Researcher: The target is a bacterial DUF3047 domain-containing protein: MPLARWSTDSAEIVERIAFRLRAEAPANSRLLLWARHGRSVLLHLTSLRVSIRNGWLLANLLVETEPTGRRLLQFVLYLGDDGDSDGTRAGATIHTDSREGGQLVQLWGEDLQRAVWDGVLDIVEGSLHLAESRHRGLPLSLLGFSCSGNQLHVDIQAGEGA

The starting minibinder is: MRRRIERRRVGENEIEYEIEIDDDYVKVEIYFKNPRTGTPYRFTLRFGRDFRYFVFRFLDRILRYVER

Here is the predicted structure of the unmutated complex.
Amino acid sequence: MPLARWSTDSAEIVERIAFRLRAEAPANSRLLLWARHGRSVLLHLTSLRVSIRNGWLLANLLVETEPTGRRLLQFVLYLGDDGDSDGTRAGATIHTDSREGGQLVQLWGEDLQRAVWDGVLDIVEGSLHLAESRHRGLPLSLLGFSCSGNQLHVDIQAGEGA
Amino acid sequence: MRRRIERRRVGENEIEYEIEIDDDYVKVEIYFKNPRTGTPYRFTLRFGRDFRYFVFRFLDRILRYVER
Repeated sequence: MPLARWSTDSAEIVERIAFRLRAEAPANSRLLLWARHGRSVLLHLTSLRVSIRNGWLLANLLVETEPTGRRLLQFVLYLGDDGDSDGTRAGATIHTDSREGGQLVQLWGEDLQRAVWDGVLDIVEGSLHLAESRHRGLPLSLLGFSCSGNQLHVDIQAGEGA
Repeated sequence: MRRRIERRRVGENEIEYEIEIDDDYVKVEIYFKNPRTGTPYRFTLRFGRDFRYFVFRFLDRILRYVER
């Protein structure tokens, strides 16, 4: 049965995460204002960077509030490398270098992490559409995704037994 | 170990999924057809236990896709 691997570099992942961050706020500027619970946060979209390492996807974003100032948040996703067959170590966390960054994570971390994860899921969905186009009519199985070679990989099997 | 098997019909579409939660991992199996092309999709995904939020997020996204 055909196995197809679809691989994506950091530039496209940045684009998808930025798209998801913009979807939560209507601004077209370099700064996005998120507001909820009587509080607001500014997102510096031009600061968004994605680094891909064996097993890891790292997204860095400058985030700013009045009480905390501008703080760098690092969204760390362990997705596994080619040798991580069971994914039991998969996880997501947000790193910060300060107590004030911790306050940002407490208030906004889940929503920001959701946008990061949704960007990754956009890549997975896109890979499935490409695989469907290439393997017309065959059933498709998503076997998993991983990070290696500075790329995010989506492994898709086409055909019966997938 | 906990298992939840659910089969749903959204319009003319049907999605079936099974979620298995263990002390160490969360596993999800999802079957559905692409509503535009009819292509059968089968997802078998396994993540560490701390990733269960994202598994449910992924499932929610599939359900919304099938509804459209």

What does the site look like?

Modeller: The target offers strand edges around Ala90 and Leu140 to Leu142, beside a helix bearing hydrophobic Trp117, Leu121 and Leu128 and acidic Asp118, Asp122, Glu125 and Glu132. The binder meets them with its fourth strand and its helix. It ends at residue 68, so higher numbers always belong to the target. Structures and binding changes are computed, not measured, with outcomes reflecting how each predicted interface is rated.

Researcher: With the start as the parent sequence, what do P40K, F51Y and Y65F do?

Modeller: Affinity is expected to stay about the same, so the parent sequence stands. Tyr51 loses phenylalanine's packing around Ala90 and Trp117, and Lys40 leaves Pro139. Closer packing of Phe65 against Glu125 and His129, plus a backbone bond from Arg46 to Ala90, may compensate.

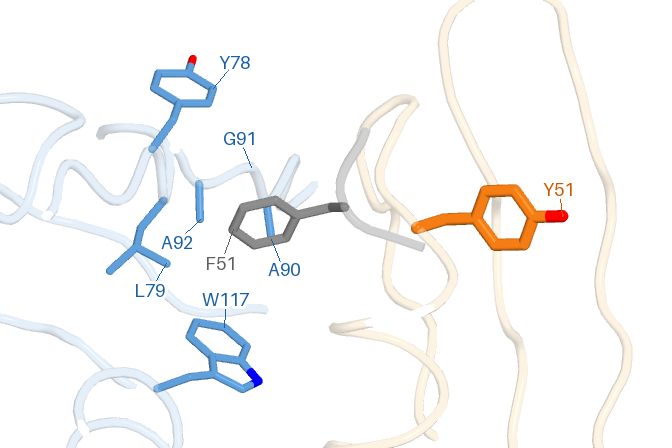
F51Y near target Ala90 and Trp117, with the old side chain gray, the new one orange and target residues blue. Here and below, any dashes link polar atoms that lie close in one sampled model; the text counts only contacts that most of the models share.

Researcher: What about R42N, L45E, F51W and F54Q?

Modeller: They are expected to reduce affinity and are dropped. No reliable pose emerges, but Leu45 and Phe54 previously covered Leu142 and Trp117, greasy surfaces that polar replacements probably suit poorly.

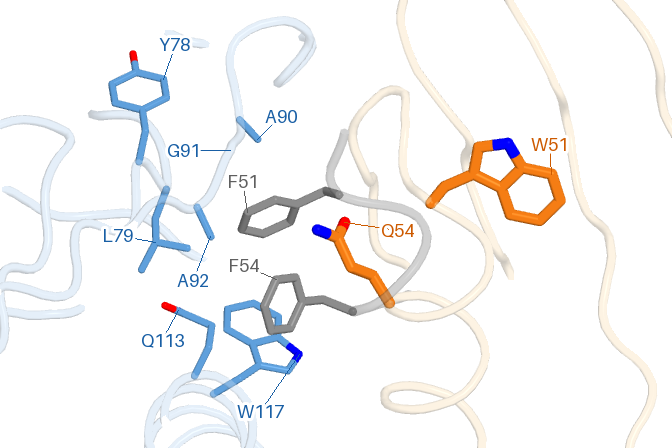
F51W and F54Q laid onto the parent pose, near target Ala90 and Trp117.

Researcher: And F43I, R46T and F51L?

Modeller: Predicted affinity is essentially unchanged, and none is kept. Ile43 retains Leu142 but not Leu128, while Leu51 still meets Gly91, Ala92 and Trp117. Arg46 had little contact to lose. Smaller hydrophobic residues seem tolerable here.

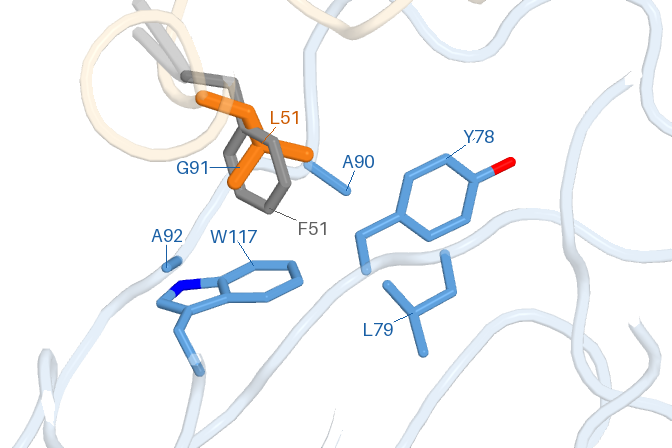
F51L beside target Gly91, Ala92 and Trp117.

Researcher: How do F43E, Y53E, R57Q and R61K fare?

Modeller: Reduced affinity is expected, so they are discarded. The pose is uncertain. Glu43 would bring charge against Leu128 and Leu142, and Gln57 cannot reproduce arginine's salt bridge to Asp118; either could contribute.

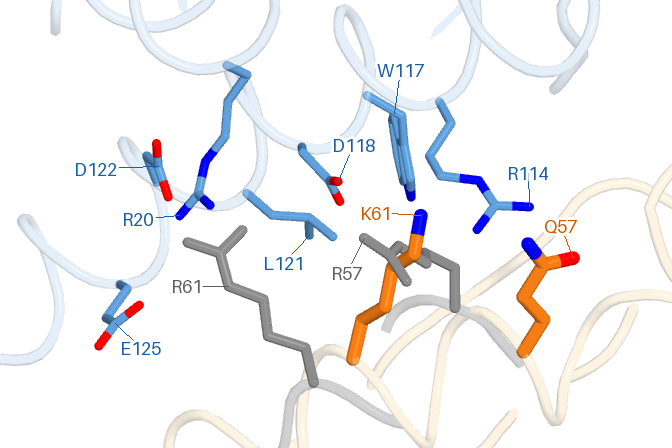
R61K and R57Q laid onto the parent pose, near target Asp118, Asp122 and Glu125.

Researcher: What happens with F43P and Y53Q?

Modeller: This pair is expected to reduce affinity and is left behind, with no dependable placement. Tyr53 only grazed Arg114, whereas Phe43 lay against two target leucines. Proline lacks a backbone amide hydrogen and may disrupt the strand.

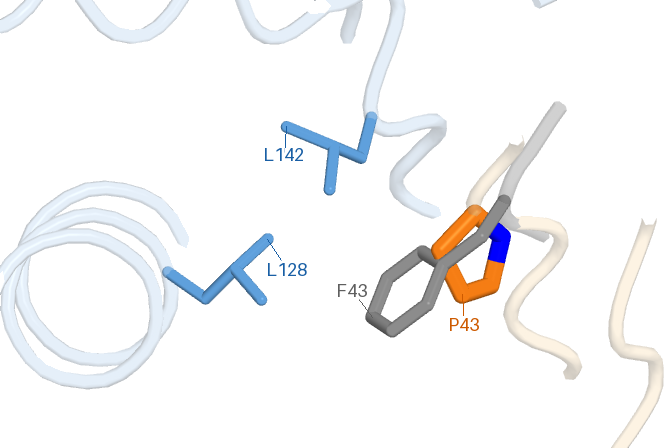
F43P overlaid on the parent pose, beside target Leu128 and Leu142.

Researcher: And T37A with F43Y?

Modeller: Affinity is expected to fall, so the parent sequence stays. The geometry is unresolved, but alanine cannot make Thr37's hydrogen bond to Glu132, and tyrosine might bury an unpaired hydroxyl among the target leucines.

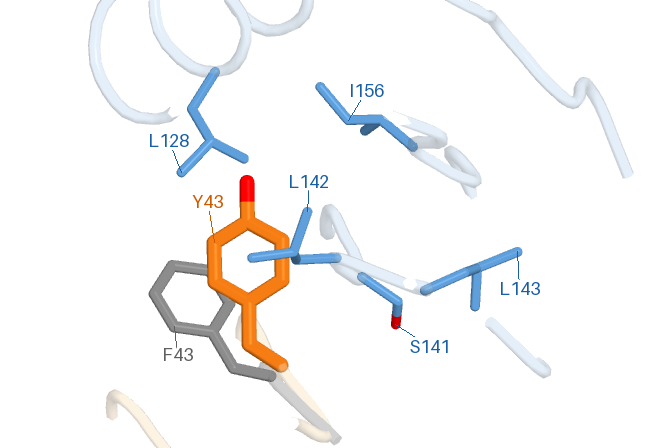
F43Y overlaid on the parent pose, near target Leu128, Leu142 and Ile156.

Researcher: What do N34R, T44K and R46Q give?

Modeller: They are expected to enhance affinity, and this design becomes the parent sequence. Arg34 turns a hydrogen bond with Glu132 into a salt bridge with packing, a plausible benefit. Lys44 loses a backbone bond to Leu142, and Gln46 remains peripheral. Elsewhere, Arg61 gains a salt bridge to Asp118, so no single replacement can take the credit.

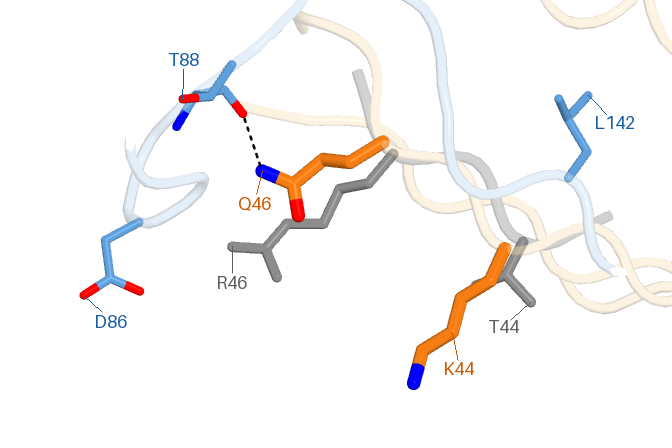
R46Q and T44K near target Asp86, Thr88 and Leu142.

Researcher: How about T39N and F43L?

Modeller: Together they are expected to reduce affinity sharply, and the design is dropped. Thr39 hydrogen-bonded to Glu132 and touched Leu140, while Phe43 met Leu128 and Leu142. Without a trustworthy new pose, the contacts cannot explain the size of the loss.

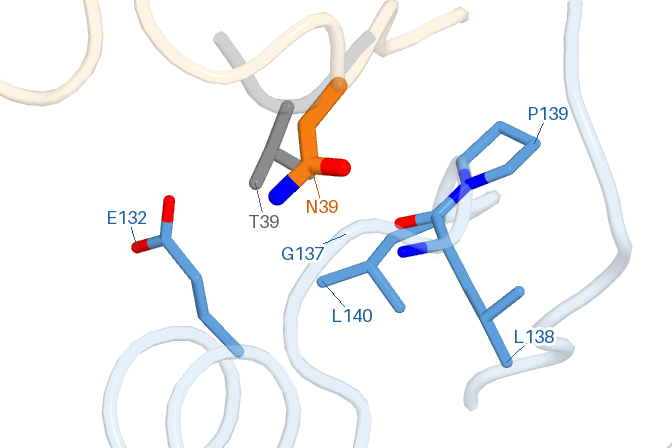
T39N beside target Glu132, Gly137 and Leu140.

Researcher: And D24K, T39S, F51S and R68A?

Modeller: A large reduction in affinity is expected, so none carries forward. The binder has no clear placement. Ser51 may be too small to cover Ala90 to Ala92 and Trp117, and Ala68 forfeits a salt bridge to Glu125. Binder Asp24 had no consistent contact.

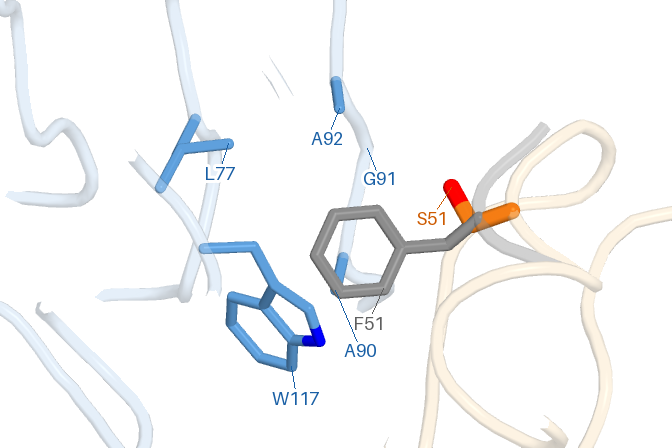
F51S laid onto the parent pose, near target Ala90, Ala92 and Trp117.

Researcher: What about R42L, K44V, F47I and Y53W?

Modeller: This design is expected to reduce affinity greatly and is set aside. Leu42 preserves the backbone pairing, Ile47 trades Phe145 for Ala90, and Trp53 spreads over Gln113, Arg114 and Trp117. However, Arg34 and Thr37 lose contacts with Glu132, which may outweigh the added packing.

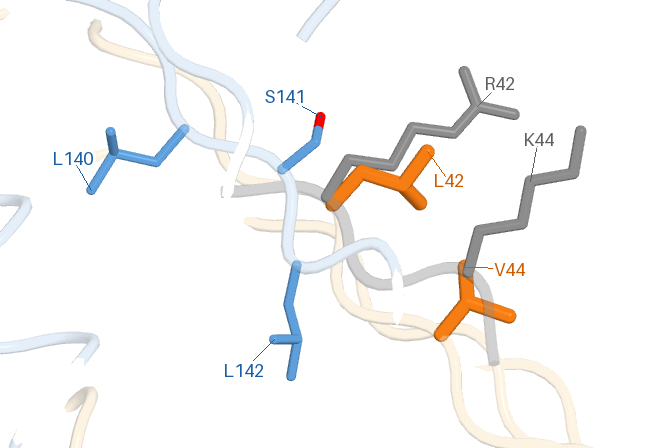
R42L and K44V along target Leu140, Ser141 and Leu142.

Researcher: And D24E, R42S and Y65V?

Modeller: Expected affinity drops, leaving the parent sequence in place. The binder docks differently, with Ser42 pairing to Thr88 instead of Leu140 and Leu142. Val65 keeps Glu125 but loses Leu128 and His129, perhaps lacking a ring's reach. Binder Glu24 stays off the interface.

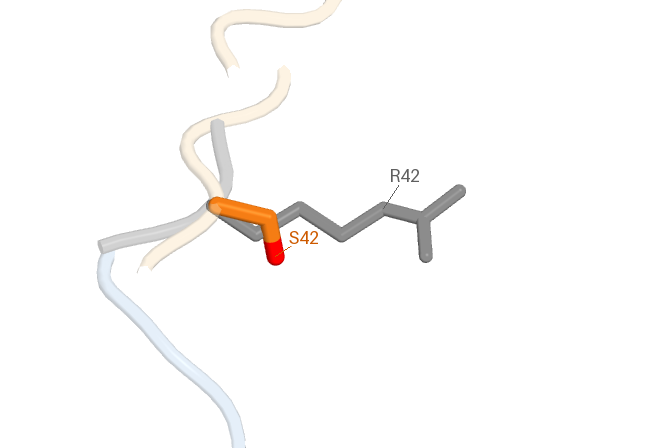
R42S, with the old binder laid onto the new pose.

Researcher: What follows from K44F, R49H and R61K?

Modeller: They are expected to reduce affinity and are not kept. Lys61 bridges to Asp122 and Glu125 but misses Asp118, which arginine also reached. The pose shifts, Phe44 pairs with Thr88, and Arg34 and Thr37 lose contacts with Glu132, a possible cost. His49, like the arginine before it, has no stable partner.

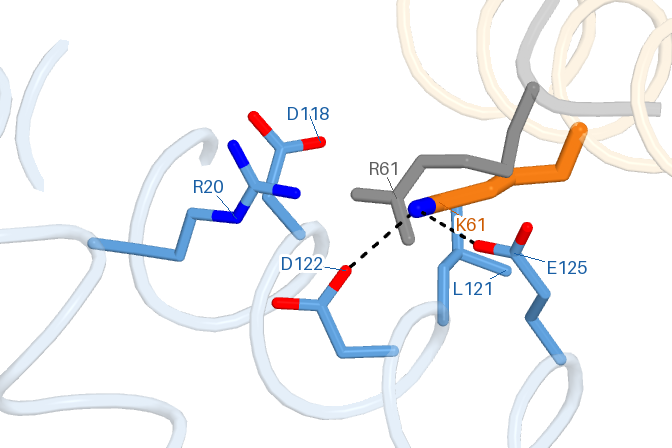
R61K among target Asp118, Asp122 and Glu125.

Researcher: How do F43L, Y65F and R68Q compare?

Modeller: Enhanced affinity is expected, making this the parent sequence. Gln68 exchanges a salt bridge to Glu125 for hydrogen bonds to both Glu125 and His129. Phe65 retains tyrosine's packing, suggesting the hydroxyl is dispensable. Leu43 keeps Leu142 but not Leu128, while Leu45 gains Phe145 and Gln46 pairs with Arg89. F43L also appeared in a much poorer design, so its accompanying replacements evidently matter.

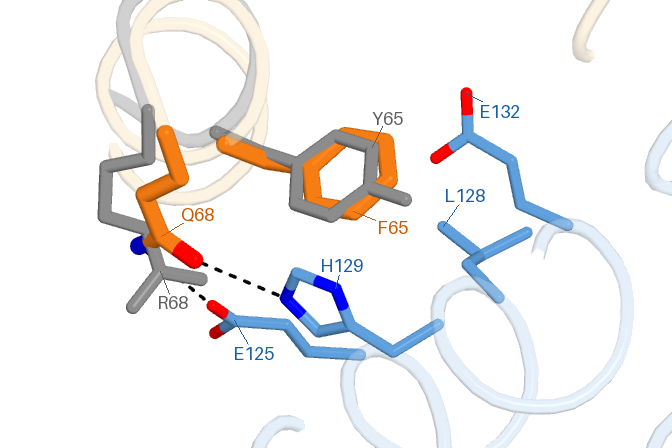
Y65F and R68Q beside target Glu125, Leu128 and His129.

Researcher: What about T39N, P40V, Y41W and Y53W?

Modeller: These are expected to enhance affinity, and all carry forward. Asn39 gives up threonine's hydrogen bond to Glu132 and bonds to the backbone of His135, Gly137 and Leu138; an amide can both donate and accept, which suits a loop. Val40 maintains pairing with Leu140. The larger Trp41 adds Ile156 while still bonding to Glu132, and Trp53 swaps a hydrogen bond to Arg114 for contact with Trp117. T39N and Y53W each featured in a losing design, so the gain belongs to the combination.

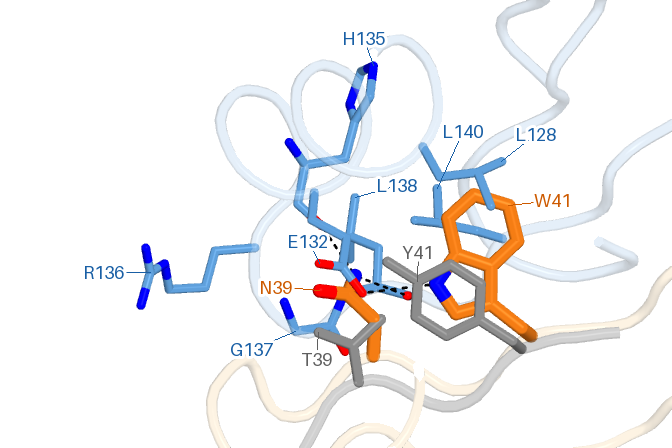
T39N and Y41W near target Glu132, His135, Gly137 and Leu140.

Researcher: And F58K, R61K and Q68Y?

Modeller: Affinity is expected to fall steeply, so they are rejected. No pose is reliable. Lys58 would put charge where phenylalanine covered Leu121 and Leu142, and the other replacements may disturb polar bonds around Glu125.

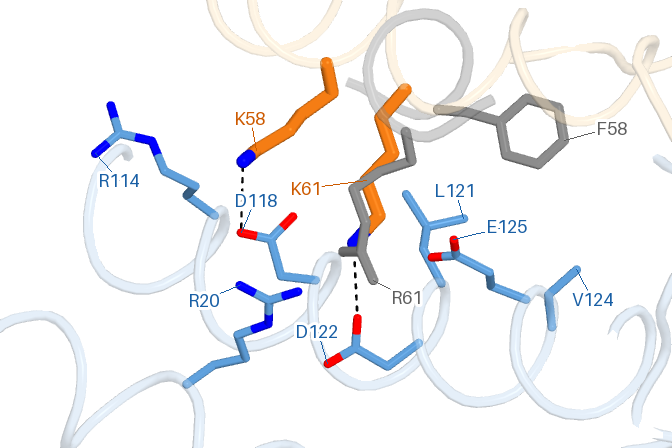
R61K and F58K near target Leu121, Asp122 and Glu125.

Researcher: What do F51N and R57N do?

Modeller: The pair is expected to enhance affinity and joins the parent sequence. Asn51 covers less surface but hydrogen-bonds to Ala92's backbone, while Phe47 takes over contact with Leu77. Asn57 rests against Trp117 and holds Asp118 through a hydrogen bond instead of a salt bridge, possibly relieving repulsion from Arg114.

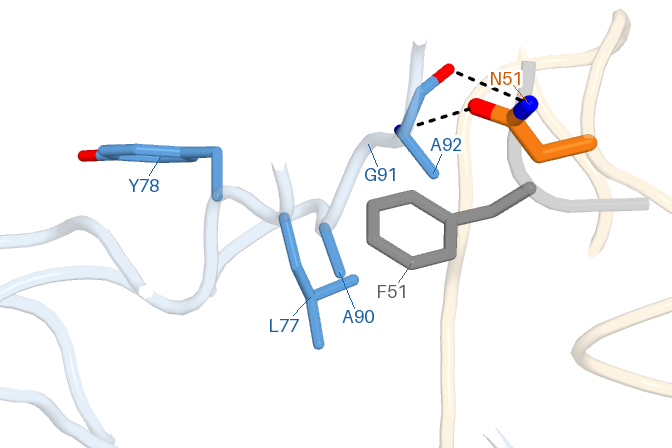
F51N beside target Leu77, Gly91 and Ala92.

Researcher: How about W41L and R61Q?

Modeller: They are expected to reduce affinity substantially, and neither stays. Leu41 touches Leu142 in place of tryptophan's partners Leu128, Glu132, Leu140 and Ile156. Gln61 replaces the salt bridges with hydrogen bonds to Arg114's backbone and Asp118. Thr37 and Asn39 also lose bonds to the target loop, suggesting that this end of the interface loosens.

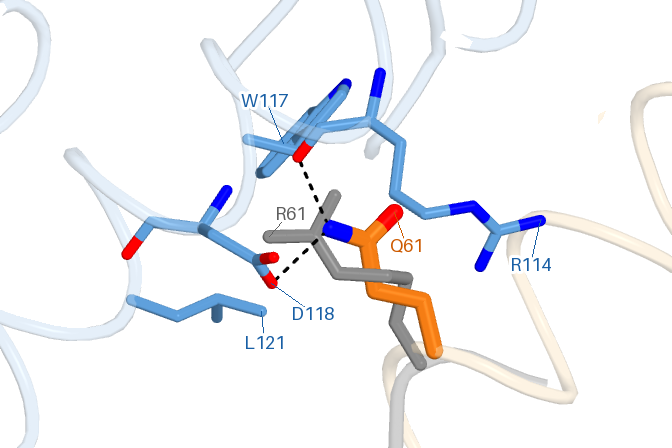
R61Q near target Arg114 and Asp118, with the old binder laid onto the new pose.

Researcher: And F54M, N57R and R61Q?

Modeller: Little change in affinity is expected, so the parent sequence remains. Met54 still meets Trp117, and Arg57 restores the Asp118 salt bridge but approaches the target's positive Arg20 and Arg114. Gln61 hydrogen-bonds to Asp122 and Glu125. Its tolerance here points toward W41L in the previous loss, although Arg57 could be compensating.

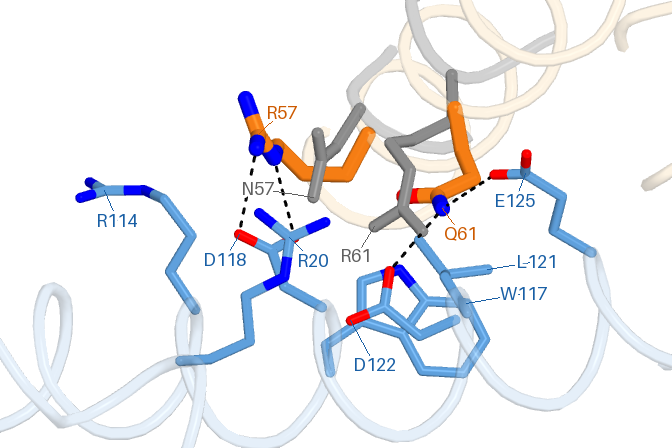
R61Q and N57R near target Arg114, Asp118, Asp122 and Glu125.

Researcher: What comes of N51D, F58A and F65H?

Modeller: Strongly reduced affinity is expected, and they are dropped. Asp51 loses the bond to Ala92, Ala58 touches Leu121 instead of Leu142, and His65 gains hydrogen bonds but leaves Leu128. Leu43, Leu45 and Phe47 also lose packing, so weaker hydrophobic coverage is a likely cause.

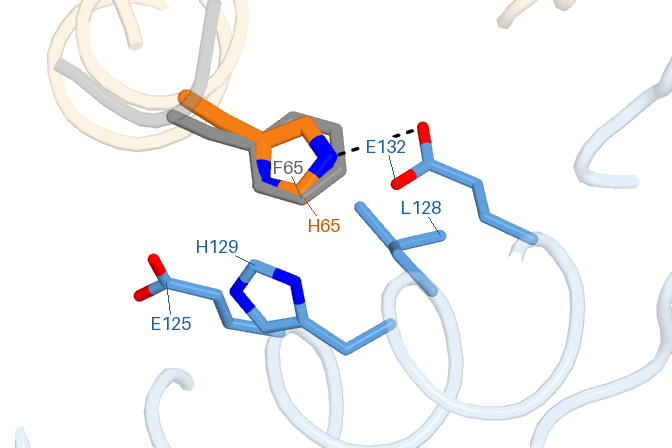
F65H beside target Leu128, His129 and Glu132.

Researcher: Which design is best overall?

Modeller: The one completed by F51N and R57N, whose predicted affinity is far above the start's. It also carries N34R, T39N, P40V, Y41W, F43L, T44K, R46Q, Y53W, Y65F and R68Q.

Its sequence is: MRRRIERRRVGENEIEYEIEIDDDYVKVEIYFKRPRTGNVWRLKLQFGRDNRWFVFNFLDRILRFVEQ

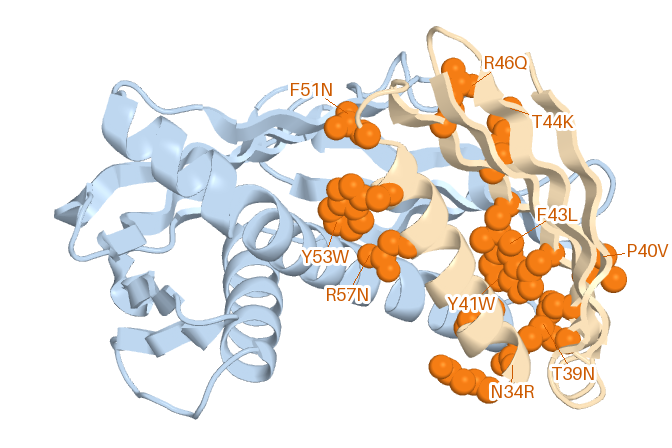
The final complex, with the target pale blue, the binder pale orange and side chains that differ from the start as orange spheres.

Researcher: What does this target want from a binder?

Modeller: The predictions favor a strand whose backbone pairs with Leu140 and Leu142 through binder positions 40 and 42, and with Ala90 through 46 and 48. Around Glu132 and the adjoining loop, they favor Arg34, Thr37, an amide at 39 and a large hydrogen-bonding aromatic at 41. Hydrophobic side chains at 43, 45, 47, 53, 54, 58 and 65 cover the target's leucines, Phe145 and Trp117. Amides suit 51, 57 and 68, while Arg61 spans the acidic patch, though glutamine can serve there in one combination.

They disfavor designs with charge at 43, 45 or 58, proline at 43, smaller side chains at 41, 58 or 65, or lost contacts with Glu132. Because the replacements come in groups, each preference is an inference that depends on the surrounding sequence.